Designing a binder for a Lachnospiraceae KOW domain-containing protein

This site poses a problem of mixed chemistry. A target strand offers backbone hydrogen bonds, but its side chains mingle greasy, acidic and basic groups, and the nearby loops are similarly varied. A binder must pair with that backbone while accommodating the surface around it.

Target sequence: MDTLKIYQEYKFKKGGSEFHISEGEKLKVKTDKGIFEGVLTSVGAFGDDFHLDIGDESVKIHCDKVIDIIPV

Starting binder, a 76-residue minibinder: DVEELLRAIAYEYGKYFLIEILDNPDSYEEEEDTYIIENEDYIAEVIEDPEKGMAIVTAYRKDKPDRWIRFYVEEQ

Backbone model:
């Protein structure tokens, strides 16, 4: 059996905005708690949150808390 | 094979709701290279291109249709 190569994307809407982000993409995510800059590493099992690797830690961001996402 | 594909994704990405859909589907629709499998809570849509050895899997919760997770799959 051949091996599989798999890539993940995540799309969600918040307010009047639509966000479409890909695994491995570096992002600036603006929330009510501040701006987090990091690499998208995973999406939660039910698509409600995602994780950014911001260097020395990983930040879990719920999609409902997102104000804006800016590609770096 | 759709079942093998969805189990591989579930294992690699920790998306075990795909296994729940496979084990207890409410409906399974197949037309040509497009498969739609769902249970009470979730939908998984599989579009295969067997000539290119590729597939696109889109999965989402029925109560949150404005968000989805998508997987692009290639055989090596």

All structures and binding effects here come from a model, with nothing measured in the laboratory.

Initially, the binder's fifth strand runs along the target strand, with its first helix beside target I6. Each candidate is made from the best design so far and compared with it. Changes are always in the binder.

1. Q: What does E to Y at position 12 do? A: Predicted binding is about the same. In the first helix, E12 only grazes target I6, and the larger aromatic ring finds no lasting partner. The change is dropped.

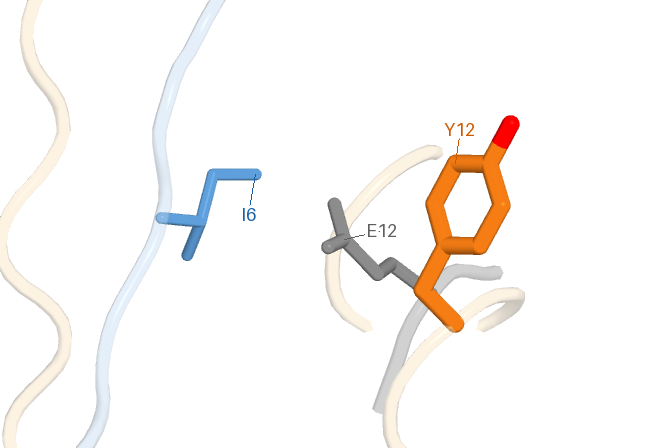
E to Y at position 12 near target I6, with the old side chain gray, the new one orange and target residues blue. Here and below, any dashes link polar atoms that lie close in one sampled model; only those that persist from model to model count as bonds in the text.

2. Q: How does Q to M at position 76 fare? A: The candidate is predicted to bind about as well, and is set aside. Both versions of this terminal residue make a backbone hydrogen bond with target T3 and lie against target T3 and K5, contacts that need no side-chain amide.

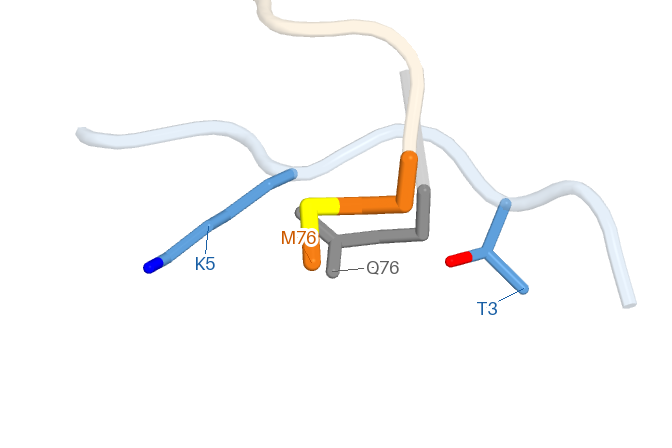
Q to M at position 76, with target T3 and K5.

3. Q: What follows from R to I at position 70? A: This candidate is expected to be a much stronger binder and becomes the best design so far. The fifth-strand residue keeps its backbone hydrogen bond with target E9 and now also packs against it. Binder I9 settles onto target I6, and binder W68 shifts from target H20 toward F12 and K13, while binder K64 loses its salt bridge to target D48. Isoleucine favors strands and may help seat this design, but with so much shifting, the cause is uncertain.

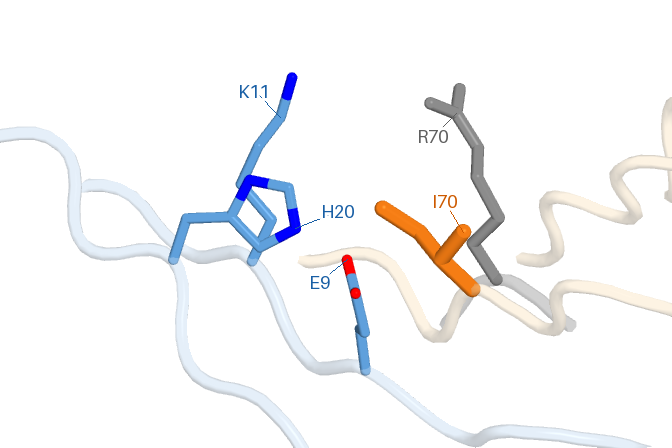
R to I at position 70, with target E9, K11 and H20.

4. Q: What about E to R at position 4 with Y to W at position 42? A: Predicted binding is stronger, and both changes are carried forward. Position 4, in the first helix, has no stable target contact either way. In the third strand, Y42 only brushes target F46, whereas W42 rests against it. Binder Y13 also gains packing on target E23. The broader ring plausibly suits the aromatic loop residue, though neither change is tested alone.

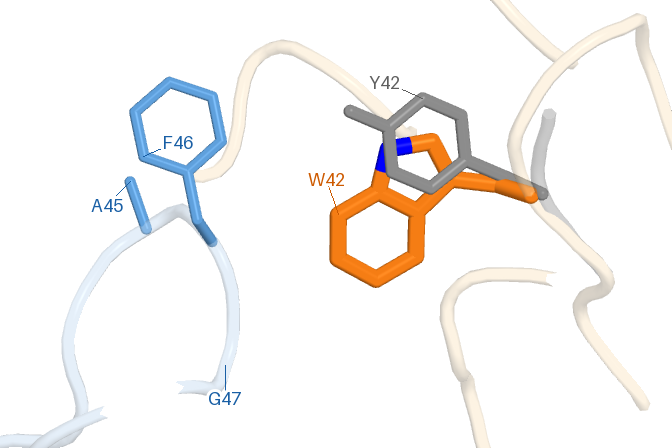
Y to W at position 42, with target A45, F46 and G47.

5. Q: How do D to E at position 66 and Y to H at position 72 compare? A: Predicted binding holds level, so neither is kept. Loop residue E66 retains the backbone bond to target K13 and adds packing there. In the fifth strand, H72 preserves the backbone bond to target Y7 and the packing on target Y7 and E9, adding a hydrogen bond to the latter. These extra contacts bring no evident benefit.

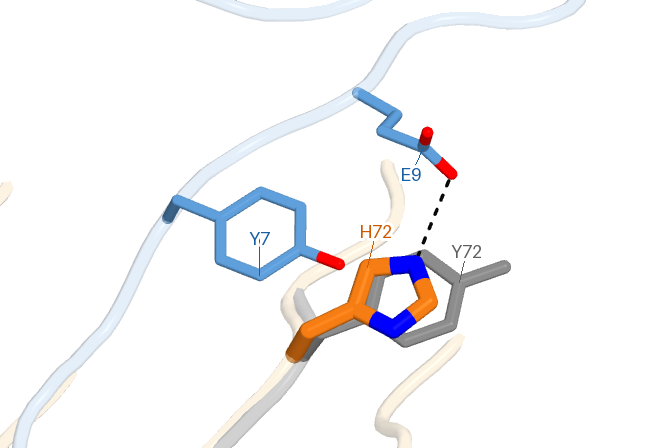
Y to H at position 72, with target Y7 and E9.

6. Q: What does Y to K at position 13 do? A: The candidate is predicted to bind better and becomes the best design so far. Like tyrosine, this first-helix lysine packs on target I6 and hydrogen-bonds to its backbone. It gives up packing on target Q8 and E23, but replaces a hydrogen bond to E23 with a salt bridge. That charge pairing probably explains the gain.

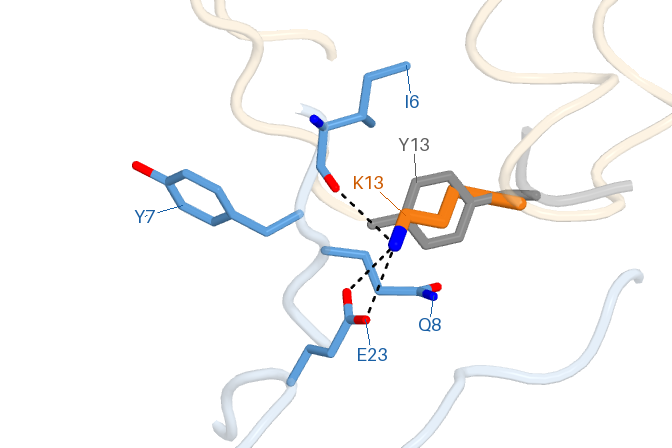
Y to K at position 13, with target I6, Y7, Q8 and E23.

7. Q: What comes of R to K at position 61 with E to F at position 74? A: The candidate is expected to be a similar binder, and both changes are dropped. Fourth-strand position 61 loses its salt bridge to target D48, while binder K64 forms one. Fifth-strand F74 keeps the backbone bond to target K5 and packs on target Y7, which binder Y72 stops doing. These exchanges may cancel out.

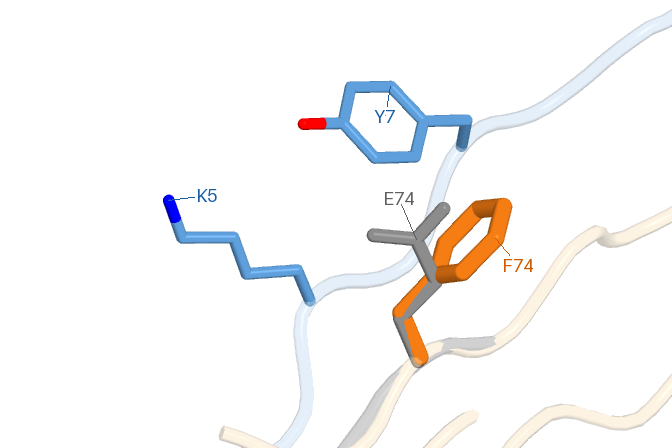
E to F at position 74, with target K5 and Y7.

8. Q: And E to Q at position 74? A: Predicted binding is essentially unchanged, and E74 stays. The backbone bond to target K5 survives removal of the charge, suggesting that the acid contributes little.

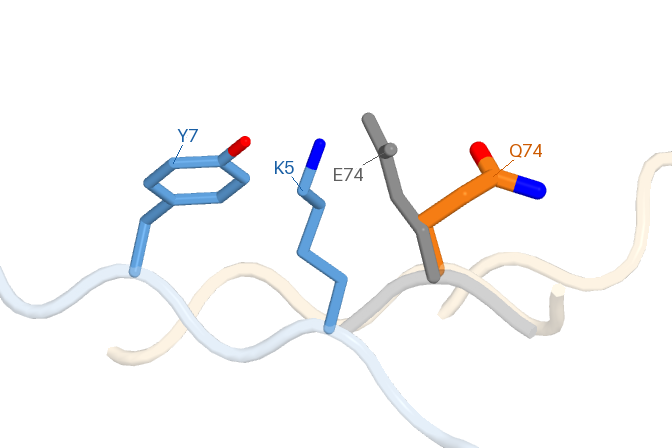
E to Q at position 74, with target K5 and Y7.

9. Q: How does W to Q at position 68 fare? A: It is predicted to bind about equally well and is not adopted. This fifth-strand residue keeps its backbone bond to target K11 but loses packing on target K11, F12 and K13. Binder R67 also leaves target F12, while binder D66 packs against target K13. The large ring appears dispensable despite its broad contact.

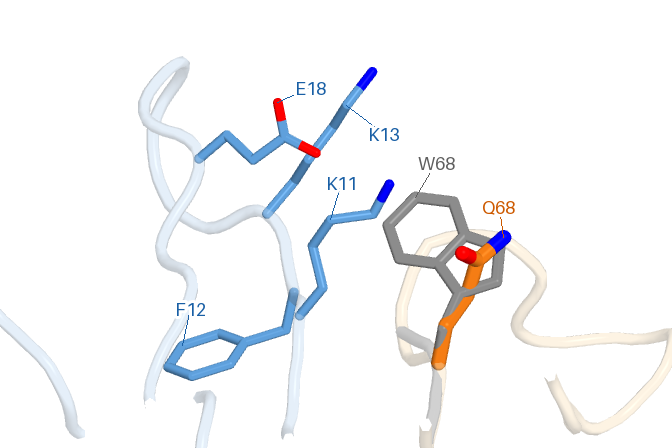
W to Q at position 68, with target K11, F12, K13 and E18.

10. Q: What does E to L at position 74 do? A: Predicted binding stays much the same, so the change is dropped. The backbone bond to target K5 persists, the greasy side chain finds no partner, and binder Y72 loses its packing on target Y7.

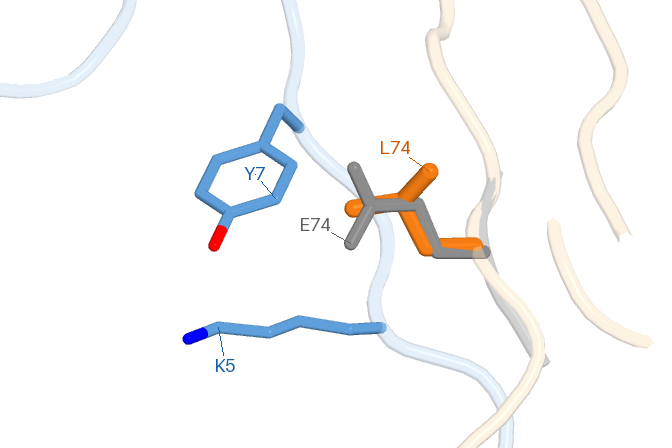
E to L at position 74, with target K5 and Y7.

11. Q: What about E to D at position 75? A: The candidate is expected to be a comparable binder, and E75 stays. Both acids pack on target L4 at the end of the fifth strand. The shorter one sits near the like charge of target D2, without apparent cost.

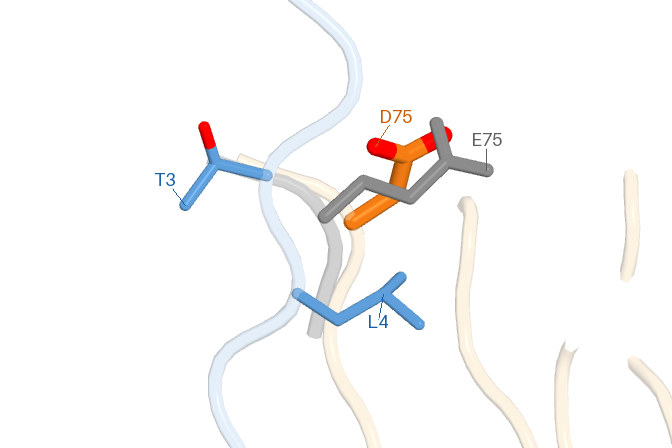
E to D at position 75, with target T3 and L4.

12. Q: What follows from A to K at position 8 with K to G at position 13? A: The candidate is predicted to bind worse and is discarded. In the first helix, K8 packs on target L4, which alanine only skims. G13 loses the packing and hydrogen bond with target I6 and the salt bridge to target E23. Those losses, along with glycine's tendency to loosen helices, are a likely cause, although the two changes are not separated.

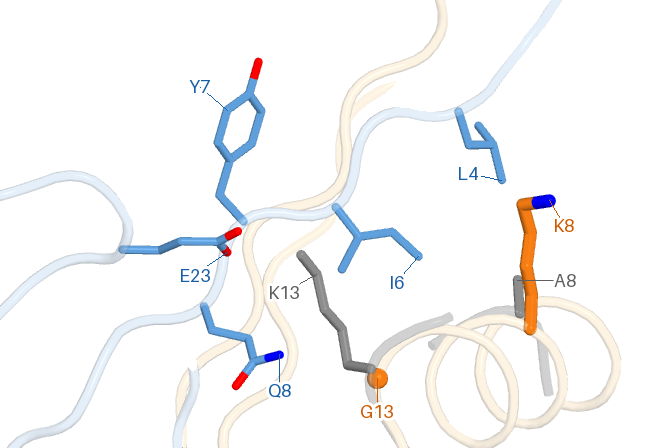
K to G at position 13 and A to K at position 8, with target L4, I6, Y7, Q8 and E23.

13. Q: How do K to P at position 13 and I to Y at position 69 fare? A: Predicted binding is far weaker, and neither is kept. Proline holds no steady target contact and may distort the helix. In the fifth strand, I69 packs on target V43 and G47, whereas Y69 packs on target Y10 and V43 and hydrogen-bonds to the backbone of target G44, A45 and G47. Contacts around that loop rearrange: binder W42 leaves target F46, and binder K64 replaces R61 in a salt bridge to target D48. Either change, or both, could be responsible.

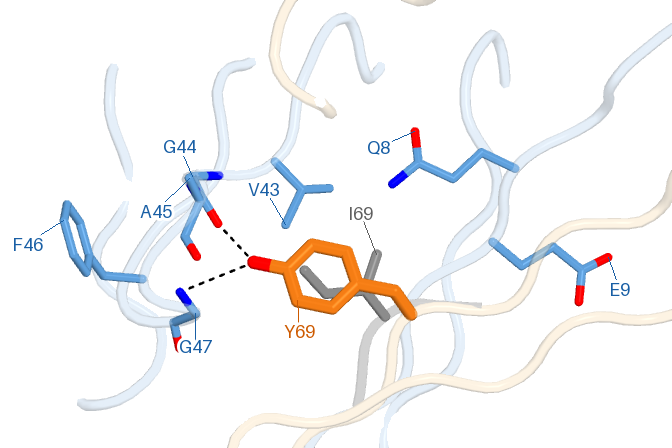
I to Y at position 69, with target Q8, E9, V43, G44, A45, F46 and G47.

14. Q: What comes of E to M at position 74? A: The candidate is predicted to bind much as before and is set aside. Again only the backbone bond to target K5 appears, consistent with a position indifferent to its side chain.

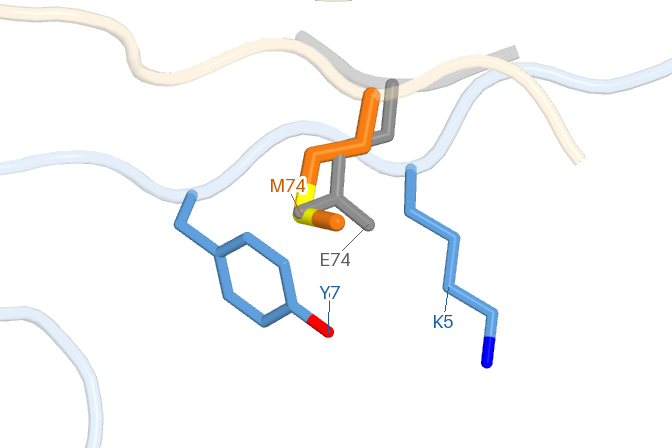
E to M at position 74, with target K5 and Y7.

15. Q: And I to L at position 70? A: Predicted binding is about equal, so I70 stays. Leucine reproduces both the backbone bond and the packing with target E9, so isoleucine's particular branching seems unnecessary. Binder E75 also comes near the like-charged target D2.

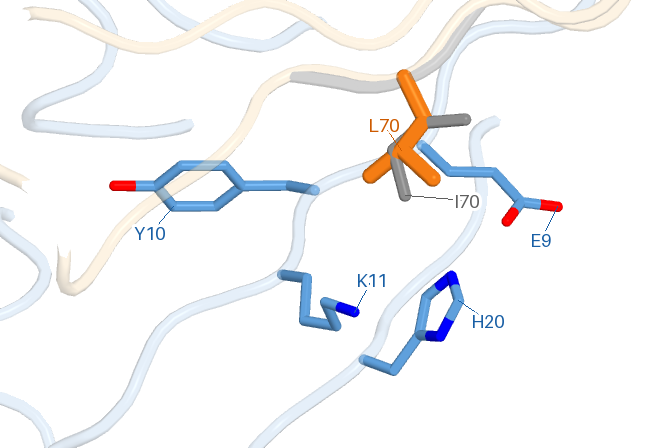
I to L at position 70, with target E9, Y10, K11 and H20.

16. Q: What does I to Q at position 9 do? A: This candidate is expected to be a much weaker binder and is discarded. The first-helix glutamine still touches target I6, but binder F71 no longer packs there and binder K13 loses its hydrogen bond to that residue's backbone. Binder Y72 gains a hydrogen bond to target E9. A polar amide probably disrupts the greasy cluster around target I6.

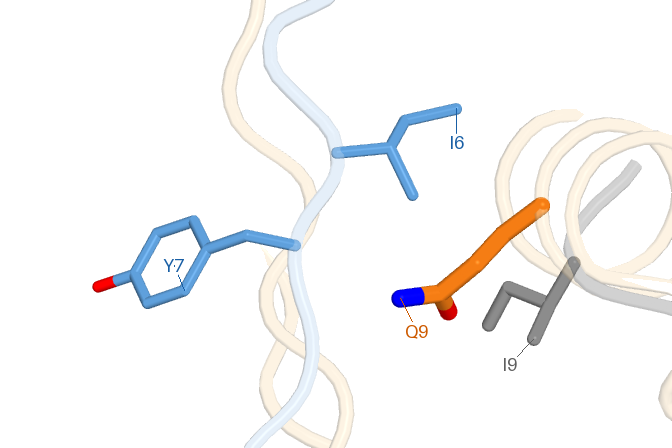
I to Q at position 9, with target I6 and Y7.

17. Q: What about F to M at position 17 with R to E at position 67? A: The candidate is predicted to bind far worse, and both changes are dropped. Second-helix position 17 only grazes target A45 either way. Fifth-strand E67 still packs on target Y10, F12 and C63 and gains a hydrogen bond to Y10, but loses arginine's salt bridges to target D48 and D64 and puts negative charge beside D48. Binder R61 also loses its bridge to target D48. Charge reversal is the likelier cause, though it is not tested alone.

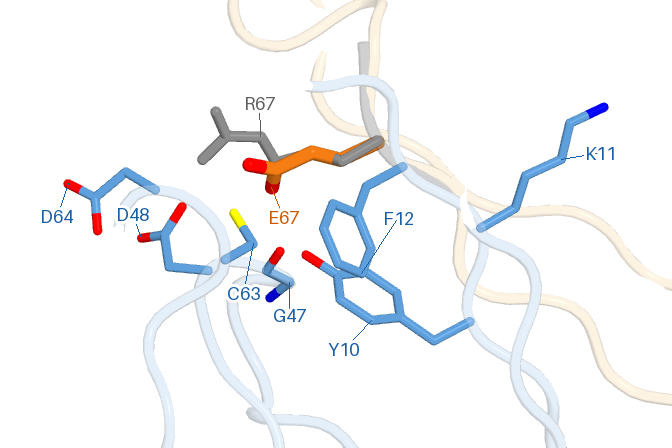
R to E at position 67, with target Y10, K11, F12, G47, D48, C63 and D64.

18. Q: How do W to R at position 68 and I to R at position 70 compare? A: Predicted binding is about the same, and neither is adopted. The arginines keep the backbone bonds to target K11 and E9 but lose the side-chain packing. Binder R67 trades its salt bridge to target D48 for packing, and binder K15 and D66 gain packing on target V43 and K13, respectively. The contacts do not explain why restoring R70 is tolerated, so the earlier gain at this position may depend on the surrounding sequence.

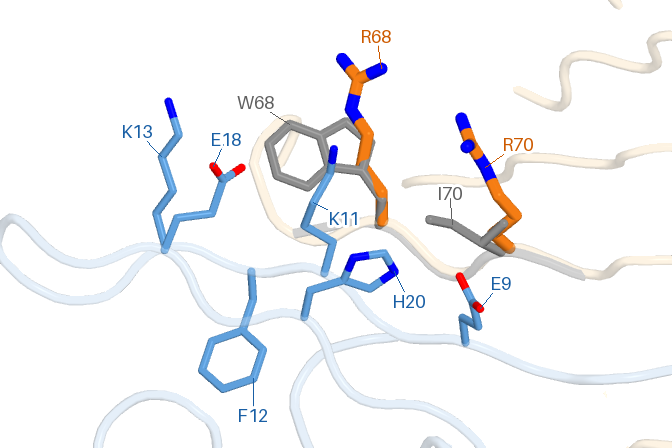
W to R at position 68 and I to R at position 70, with target E9, K11, F12, K13, E18 and H20.

The best design overall is candidate 6, which carries E to R at position 4, Y to K at position 13, Y to W at position 42 and R to I at position 70. It is predicted to bind far better than the start, with a confidently modelled interface.

Final sequence: DVERLLRAIAYEKGKYFLIEILDNPDSYEEEEDTYIIENEDWIAEVIEDPEKGMAIVTAYRKDKPDRWIIFYVEEQ

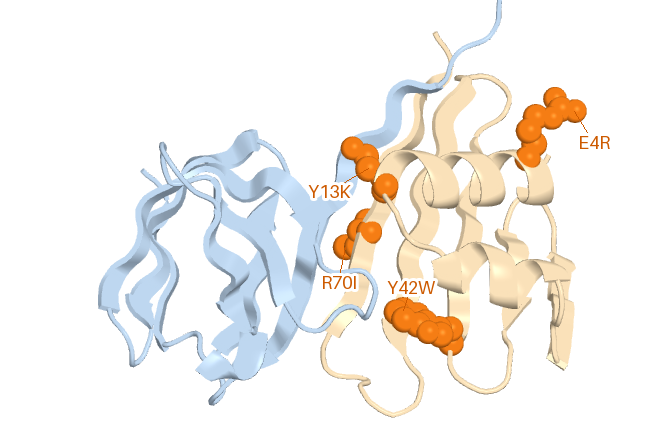
The final complex, with the target pale blue, the binder pale orange and side chains that differ from the start as orange spheres.

What does this target want? The predictions favor backbone pairing from the even binder positions 66 through 76 to target K13, K11, E9, Y7, K5 and T3. Side chains along this edge are fairly forgiving, especially at 74. I or L suits position 70, although R is tolerated in one later combination.

Around target I6, the predictions favor hydrophobic I at binder position 9, accompanied by F71 and V73, and K at position 13 to reach target E23. They also support, less directly, binder R67 facing target D48 and D64, W42 against target F46, and I69 against target V43. They disfavor polar Q at position 9 and, on the evidence of paired changes, G or P at 13, bulky Y at 69 and an acid at 67.